Mutations in a nanobody designed against HypA

The target is the bacterial hydrogenase maturation nickel metallochaperone HypA.

Target sequence: MSGCGCGCSNSEGGPFSKGKDLVEFVFHAHGGAVRDQKIIQGPLKTVCQECTTSFLLETYLGLCPECGGVHAVAPMSPTAGNIQYAGKEYRLPL

Starting nanobody, numbered sequentially along the chain: DVQLVESGGGLVQPGGSLRLSCAASESDLSLYAVAWYRQGPGEQRELVAVIWPDGDLLYADSVKGRFTISRDNAKNMVYLLMSNLRPEDTAVYYCNRDRGGPWGQGTQVTVSS

Backbone model:
């Protein structure tokens, strides 16, 4: 049977989206199993898109160690150049 | 003083080139990661390119192969050379350093035929 319907990805918020939409995709991917996984190629060196602190994104979703800004990268293309930032006012769902 | 000054923006046709400059008067940029960011209308600021003191580089995937970040330590300058510009590159461009201060005024880049 075809598998996932309404819970997999939306055309606006899928794995090729940007910003907050990508961060939310990664947060919910596979029922939350992806976000805490270590990035398969290893940590990605970047700077925080809010506070400019250099840091390593070690999991597909992670927080800036200085300001808590939420960053994520799509598992299908996990490169430092594809890291997305959710915005200053974004808060992770509880 | 922690604010950096951006310059070099302008109006350019698609496929054109511009070089942006990032200047500091009271900070030795060779000691810090320096990055370019951009913000389009109604959008949040996004990372474009980074140069670290050890020479490591990062480019956003959307600009890789078209933009080049560089540093001239003798002049205390960081540059962003933008080639093959597209309408979607239209934005205000900002630079800042690692552990930097407030954002500058930015420099407007407009890519339009």
């Amino acid at each position: 049977m075809s598998g996932c319907g309404c819970g997999c990805s939306n055309s606006e918020g899928g794995p090729f989206s940007k910003g907050k939409d990508l961060v939310e995709f990664v947060f919910h991917a596979h029922g939350g199993a992806v976000r805490d996984q270590k990035i398969i190629q290893g940590p990605l060196k970047t700077v925080c898109q809010e506070c400019t602190t250099s840091f390593l994104l070690e999991t597909y979703l992670g927080l800036c160690p200085e300001c808590g800004g939420v960053h994520a990268v799509a598992p299908m293309s996990p490169t430092a150049g594809n890291i997305q930032y959710a915005g200053k006012e974004y808060r992770l769902p509880l | 003083d922690v604010q950096l000054v951006e310059s070099g923006g302008g109006l350019v046709q698609p496929g054109g080139s511009l070089r942006l400059s990032c200047a500091a008067s009271e900070s030795d940029l060779s000691l810090y990661a320096v990055a370019w960011y951009r913000q389009g209308p109604g959008e949040q600021r996004e990372l474009v390119a980074v140069i670290w003191p050890d020479g490591d580089l990062l480019y956003a995937d959307s600009v890789k192969g078209r933009f080049t970040i560089s540093r001239d330590n003798a002049k205390n300058m960081v540059y962003l050379l933008m080639s093959n510009l597209r309408p979607e590159d239209t934005a205000v461009y900002y630079c800042n350093r690692d552990r930097g201060g407030p954002w500058g005024q930015g420099t407007q880049v407009t890519v339009s035929s």

All structures and effects described here come from computational predictions of each complex, and none has been measured.

The first mutant carries A33S in CDR1, where the binder's Ala33 only grazes target Ser54. It is predicted to bind better and becomes the parent. Ser33 lies lightly against target Val47, Thr52 and Ser54, so a small polar group may suit this hydroxyl-bearing patch. The gain comes despite the loss of two framework contacts, the binder's Leu47 backbone hydrogen bond to target Gln49 and its Trp103 packing on target Thr52.

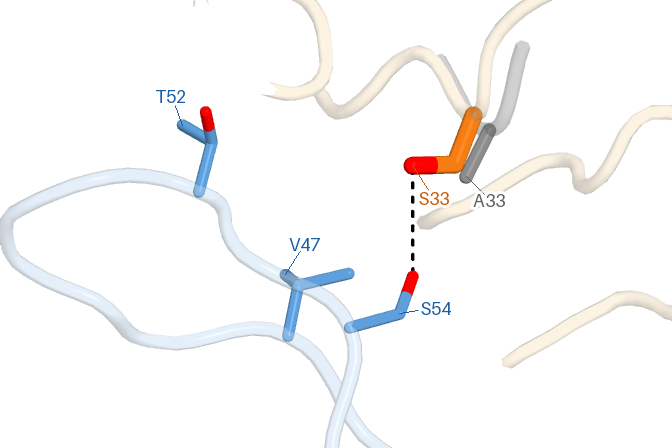
A33S beside target Val47, Thr52 and Ser54, with the old side chain in gray, the new one in orange and target residues in blue. Here and below, any dashes link polar atoms that lie close in one sampled model; the text follows the consensus of the predictions, so the two can differ.

The next mutant combines S33N, D54L and L58N. In the parent, Ser33 makes the light contacts just described, while in CDR2 Asp54 forms a salt bridge with target Lys45 and Leu58 packs against target Thr46 and Ala80. The combination is predicted to bind far worse and is dropped. No reliable pose emerges. Losing a charge pair and a nonpolar contact together could be responsible, but the effects cannot be separated.

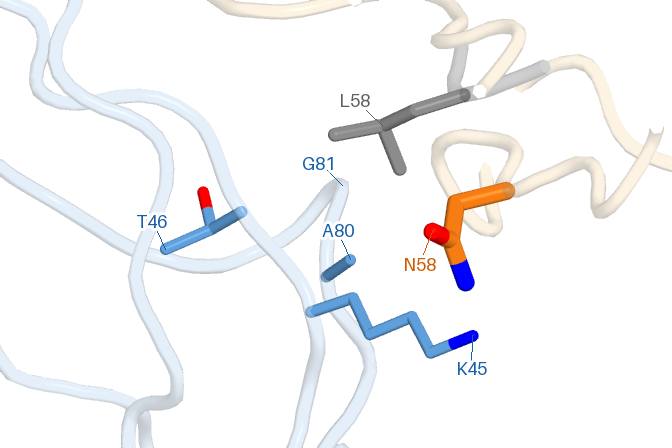
L58N with target Lys45, Thr46, Ala80 and Gly81.

Y59L in CDR2 is made together with D98E and R99K in CDR3. The old residues all touch the target lightly: Tyr59 at Gly81, Asp98 along Thr52 to Ser54, and Arg99 at Cys51. These mutations are expected to help, and all three are kept. Their own contacts hardly change, apart from Glu98 also brushing target Cys51. Elsewhere, binder Glu46 gains a salt bridge with target Lys18, and binder Leu47 recovers its backbone hydrogen bond. The benefit may therefore reflect a shift in how the nanobody sits.

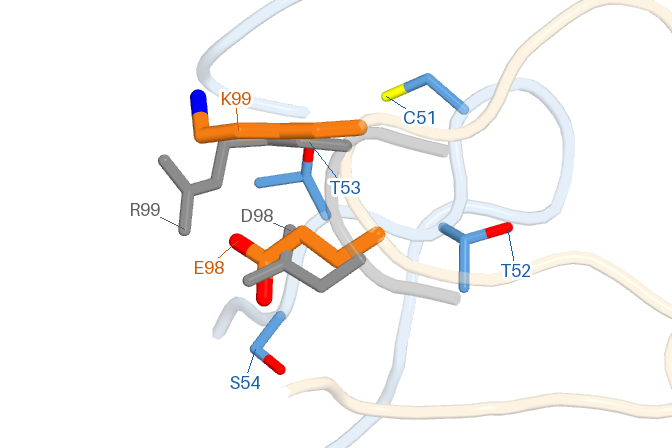
D98E and R99K with target Cys51, Thr52, Thr53 and Ser54.

A35L enlarges a CDR1 alanine that just reaches target Val47 and Thr52. It is predicted to be harmful, so Ala35 stays. Leu35 does pack against both residues, and binder Lys99 gains a backbone hydrogen bond to target Thr52. However, binder Tyr37 loses its hydrogen bonds to the target's Cys48 backbone and Thr52, and binder Leu47 loses its bond to target Gln49. The added bulk probably displaces these polar framework contacts.

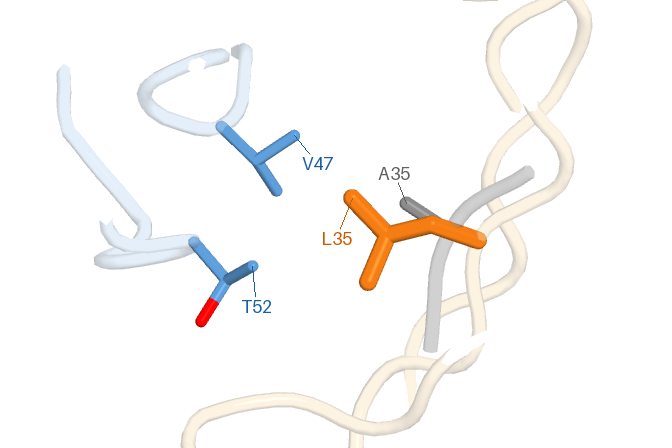
A35L with target Val47 and Thr52.

S33I is paired with the reversions E98D and K99R. In the current parent, Ser33 hydrogen-bonds to target Ser54, Glu98 skims target Cys51 to Ser54, and Lys99 brushes target Cys51. This mutant is predicted to bind much worse and is set aside. It has no dependable pose. Isoleucine cannot supply the serine's hydrogen bond, although the reversions may also contribute.

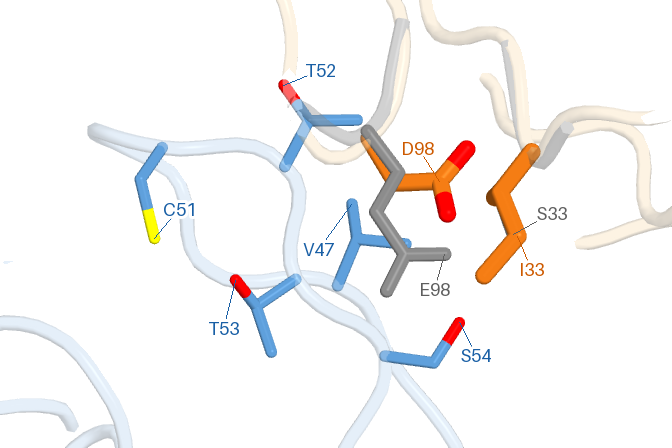
S33I and E98D laid onto the parent's pose, with target Val47 and Cys51 to Ser54.

D56E lengthens a CDR2 aspartate that forms a salt bridge with target Lys45. The predicted binding is essentially unchanged, and the parent is retained. Glu56 keeps the bridge and also packs against the lysine, while binder Asp54 loses its own bridge to it. These changes may offset each other.

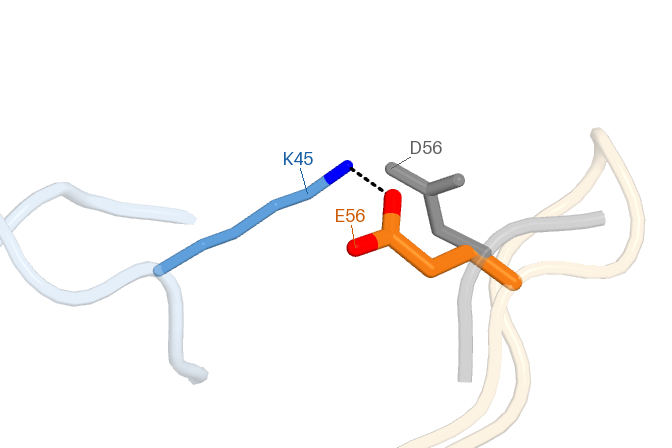
D56E with target Lys45.

S33T adds a methyl group to the binder serine that hydrogen-bonds to target Ser54. The mutation is predicted to be helpful, and this mutant becomes the parent. Thr33 makes the same hydrogen bond, so the contacts alone do not explain the gain. The branched side chain may hold the hydroxyl more firmly in place or fill the space a little better.

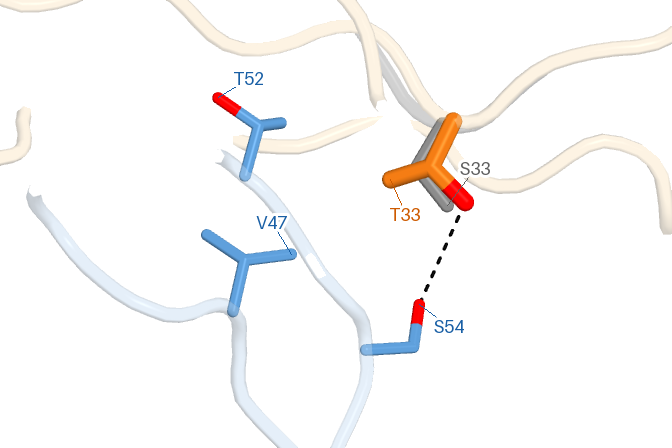
S33T with target Val47, Thr52 and Ser54.

D56E is now made on the Thr33 parent, where Asp56 still pairs with target Lys45. It is predicted to be harmless but brings no gain, and Asp56 is kept. Glu56 again packs on the lysine and preserves the salt bridge, suggesting that the negative charge matters more than side-chain length.

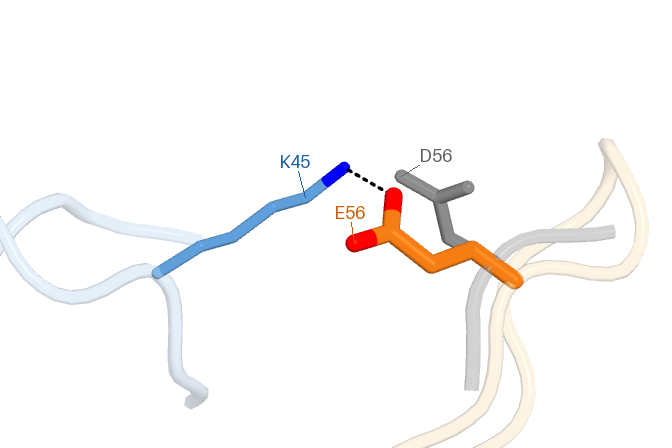
D56E in the Thr33 background, with target Lys45.

Another mutant joins W52F and D54L in CDR2 with N96G in CDR3. The parent's Trp52 packs along target Lys45, Thr46 and Val47 and hydrogen-bonds to target Ser54, whereas its Asp54 now only grazes target Lys45 and its Asn96 grazes target Thr52. The set is expected to hurt badly and is not adopted. Phe52 retains the Lys45 and Val47 contacts but loses those with Thr46 and Ser54. Leu54 has no lasting contact, Gly96 stays near target Thr52, and binder Glu98 now packs on that threonine. Losing the broad indole ring and its NH donor is a plausible cause, though it is not tested alone.

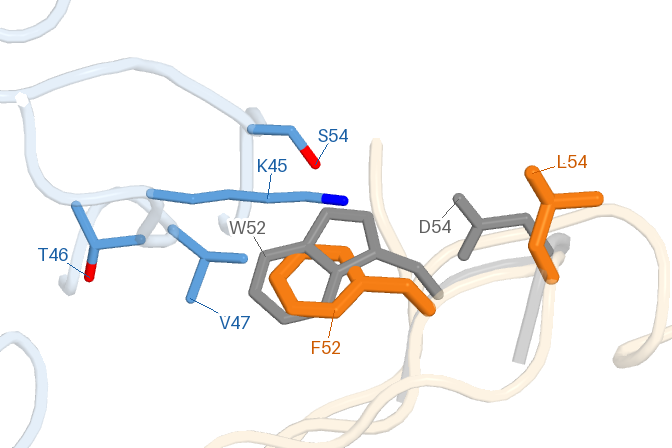
W52F and D54L with target Lys45, Thr46, Val47 and Ser54.

L58E, L59Y and R97K are introduced together. Binder Leu58 rests on target Thr46 and Ala80, Leu59 brushes target Gly81, and Arg97 in CDR3 lightly touches target Cys51 and Thr52. Predicted binding is far worse, and the parent stands. Glu58 keeps the Ala80 contact and hydrogen-bonds to the target's Gly81 backbone, but leaves Thr46. Tyr59 remains peripheral, and the Lys97 backbone bonds to target Thr52. Binder Tyr37 loses its hydrogen bonds and its contact with target Gln49, packing on target Val47 and Thr52 instead. A charge at a packing position and the disturbed tyrosine may both be costly.

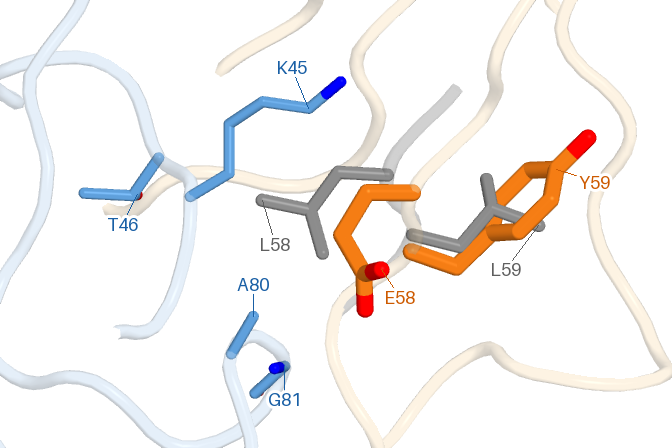
L58E and L59Y with target Lys45, Thr46, Ala80 and Gly81.

D54N removes the charge from the binder aspartate that lies at the edge of target Lys45. It is predicted to have little effect and is not carried forward. Asn54 makes no persistent contact, and the hydrogen bond from binder Thr33 to target Ser54 disappears without evident cost. Binder Asp56 may be a sufficient partner for the lysine.

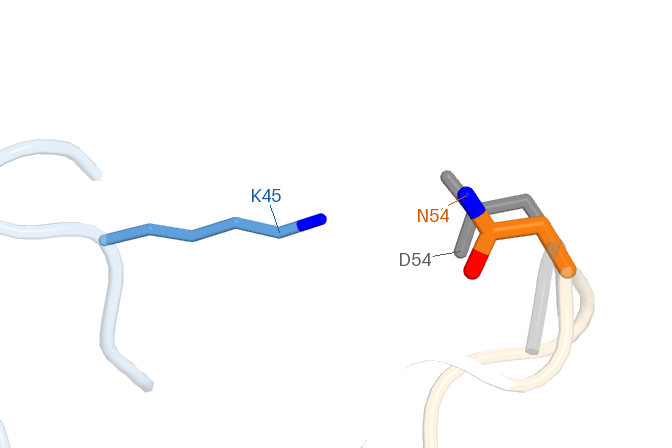
D54N with target Lys45.

D54G removes the same side chain entirely, along with its slight contact with target Lys45. The mutant is predicted to bind about as well as the parent, which is retained. Gly54 has no steady contact, while binder Gln44 gains hydrogen bonds to the backbone of target Lys20 and Ala86. The side chain at binder position 54 appears dispensable in this parent.

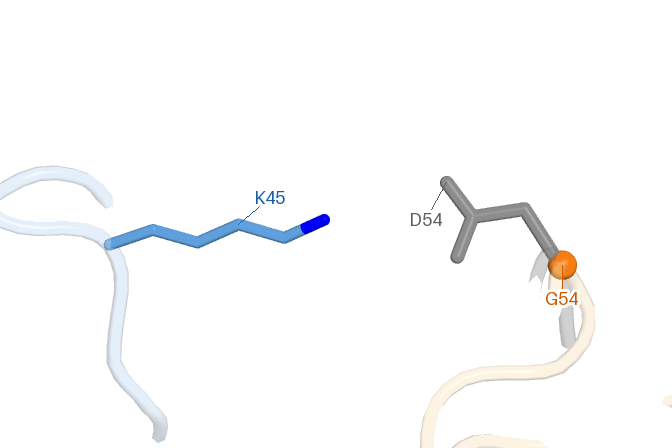
D54G with target Lys45.

L58G strips away the binder side chain that packs on target Thr46 and Ala80. This is expected to hurt, and Leu58 remains. Gly58 no longer holds any contact with the target, so the loss of nonpolar packing is the likely reason.

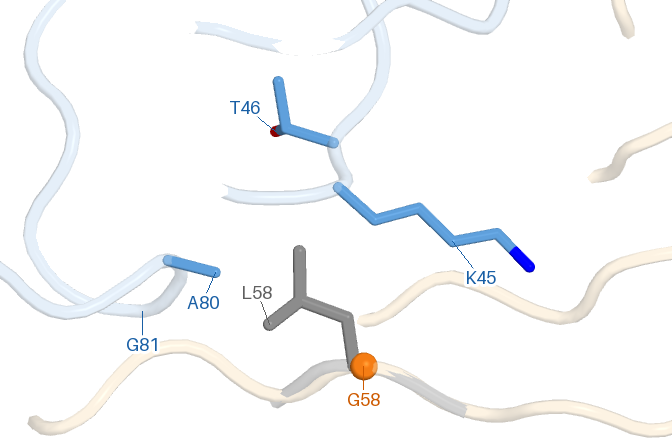
L58G with target Lys45, Thr46, Ala80 and Gly81.

L59Y alone restores the starting residue where the binder's leucine brushes target Gly81. The prediction shows no real difference, and Leu59 stays. Tyr59 makes the same faint contact, and the Thr33 hydrogen bond again lapses. This suggests that the earlier gain from Y59L, D98E and R99K owes more to the CDR3 pair, although the background has since changed.

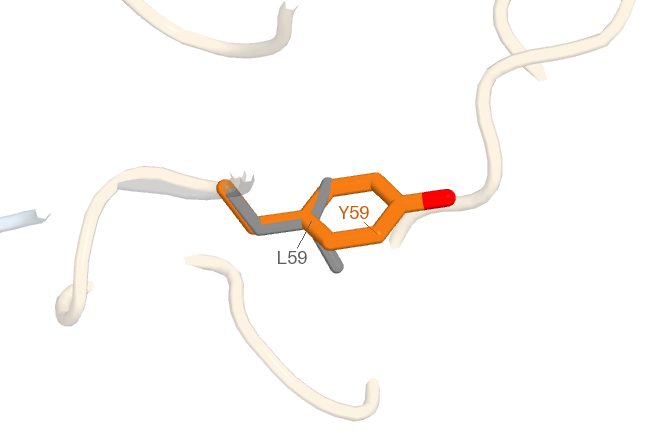
L59Y, with no target residue close enough to be drawn.

D56N, L59W and R97K make up the next mutant. The parent's Asp56 forms the salt bridge with target Lys45, its Leu59 skims target Gly81, and its Arg97 skims target Cys51 and Thr52. Together the mutations are predicted to be very harmful, and none is kept. Asn56 only grazes the lysine, while Trp59 and Lys97 keep the light contacts of their predecessors. The missing salt bridge is the clearest explanation, but R97K also appears in another poorly faring mutant and cannot be excluded.

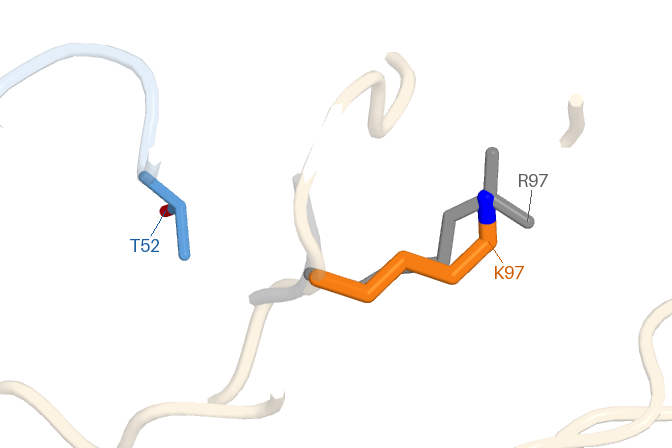
R97K with target Thr52.

L58I swaps the binder leucine on target Thr46 and Ala80 for its isomer. The mutant is predicted to bind worse and is discarded. Ile58 packs on the same residues, so the contacts offer no clear cause. Branching closer to the backbone may fit this surface less well.

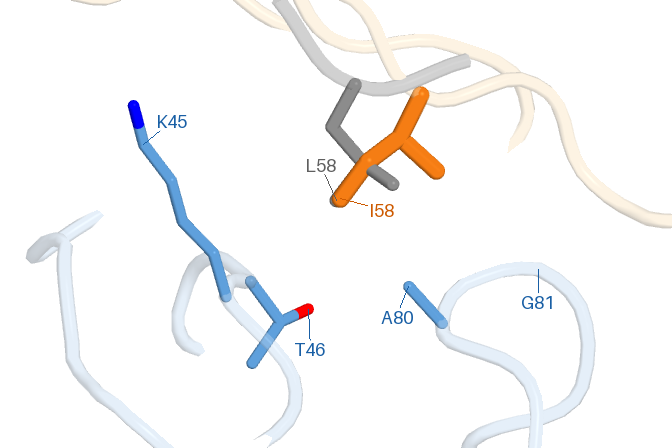
L58I with target Lys45, Thr46, Ala80 and Gly81.

T33P is combined with E98D and K99R. In the parent, Thr33 hydrogen-bonds to target Ser54, Glu98 lightly touches target Cys51 and Thr52, and Lys99 brushes target Cys51. The result is predicted to bind far worse and is not kept. Pro33, lacking a hydroxyl, only grazes target Val47 and Ser54. Asp98 packs on target Thr53, and the binder's Arg97 and Arg99 backbones bond to target Thr52. Meanwhile, binder Tyr37 trades its Thr52 hydrogen bond for packing, binder Arg45 loses its salt bridge with target Glu50, and binder Trp52 loses contact with target Val47. The interface seems to rearrange, and the proline's share cannot be separated from that of the reversions.

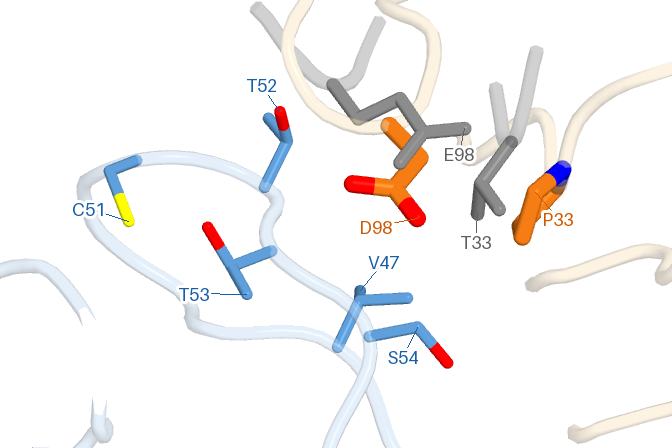
T33P and E98D with target Val47 and Cys51 to Ser54.

The best design overall is the S33T mutant, which differs from the start by A33T, Y59L, D98E and R99K. It is predicted to bind far better than the starting nanobody, with a confidently modelled interface.

Final sequence: DVQLVESGGGLVQPGGSLRLSCAASESDLSLYTVAWYRQGPGEQRELVAVIWPDGDLLLADSVKGRFTISRDNAKNMVYLLMSNLRPEDTAVYYCNREKGGPWGQGTQVTVSS

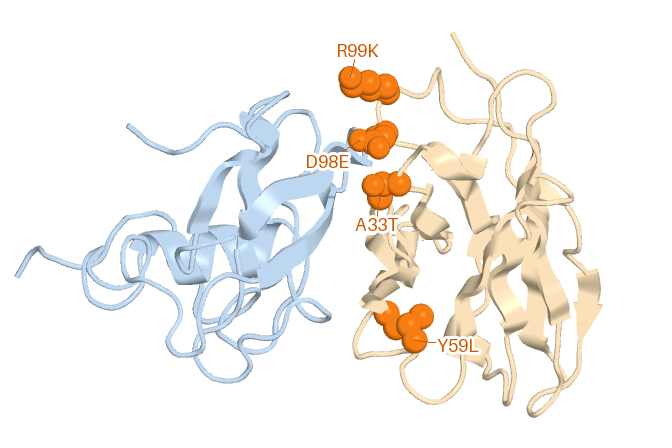
The whole final complex, with the target in pale blue, the binder in pale orange and side chains that differ from the start as orange spheres.

The predictions favor a binder that covers the target strand from Lys45 to Val47 with Trp52, Val50 and Leu47, and places leucine at position 58 against target Thr46 and Ala80. They favor an acidic residue at binder position 56 for target Lys45, and a small hydroxyl-bearing residue at position 33, preferably threonine, although its hydrogen bond to target Ser54 does not appear essential. Glu98 and Lys99 are favored as a pair, without evidence for either alone.

The modelled interface also draws on the binder's framework. Tyr37 hydrogen-bonds to target Cys48 and Thr52, Arg45 and Glu46 pair with target Glu50 and Lys18, Gln44 bonds to the backbone of target Tyr85, and Asp61 bonds to target Thr79 and Gly81. Binder positions 54 and 59 tolerate the single mutations tried. The predictions disfavor added bulk at binder position 35 and glycine or isoleucine at 58. Less certainly, because the evidence comes from combined mutations, they disfavor replacing Trp52 or Arg97, neutralizing position 56, or placing asparagine, isoleucine or proline at 33.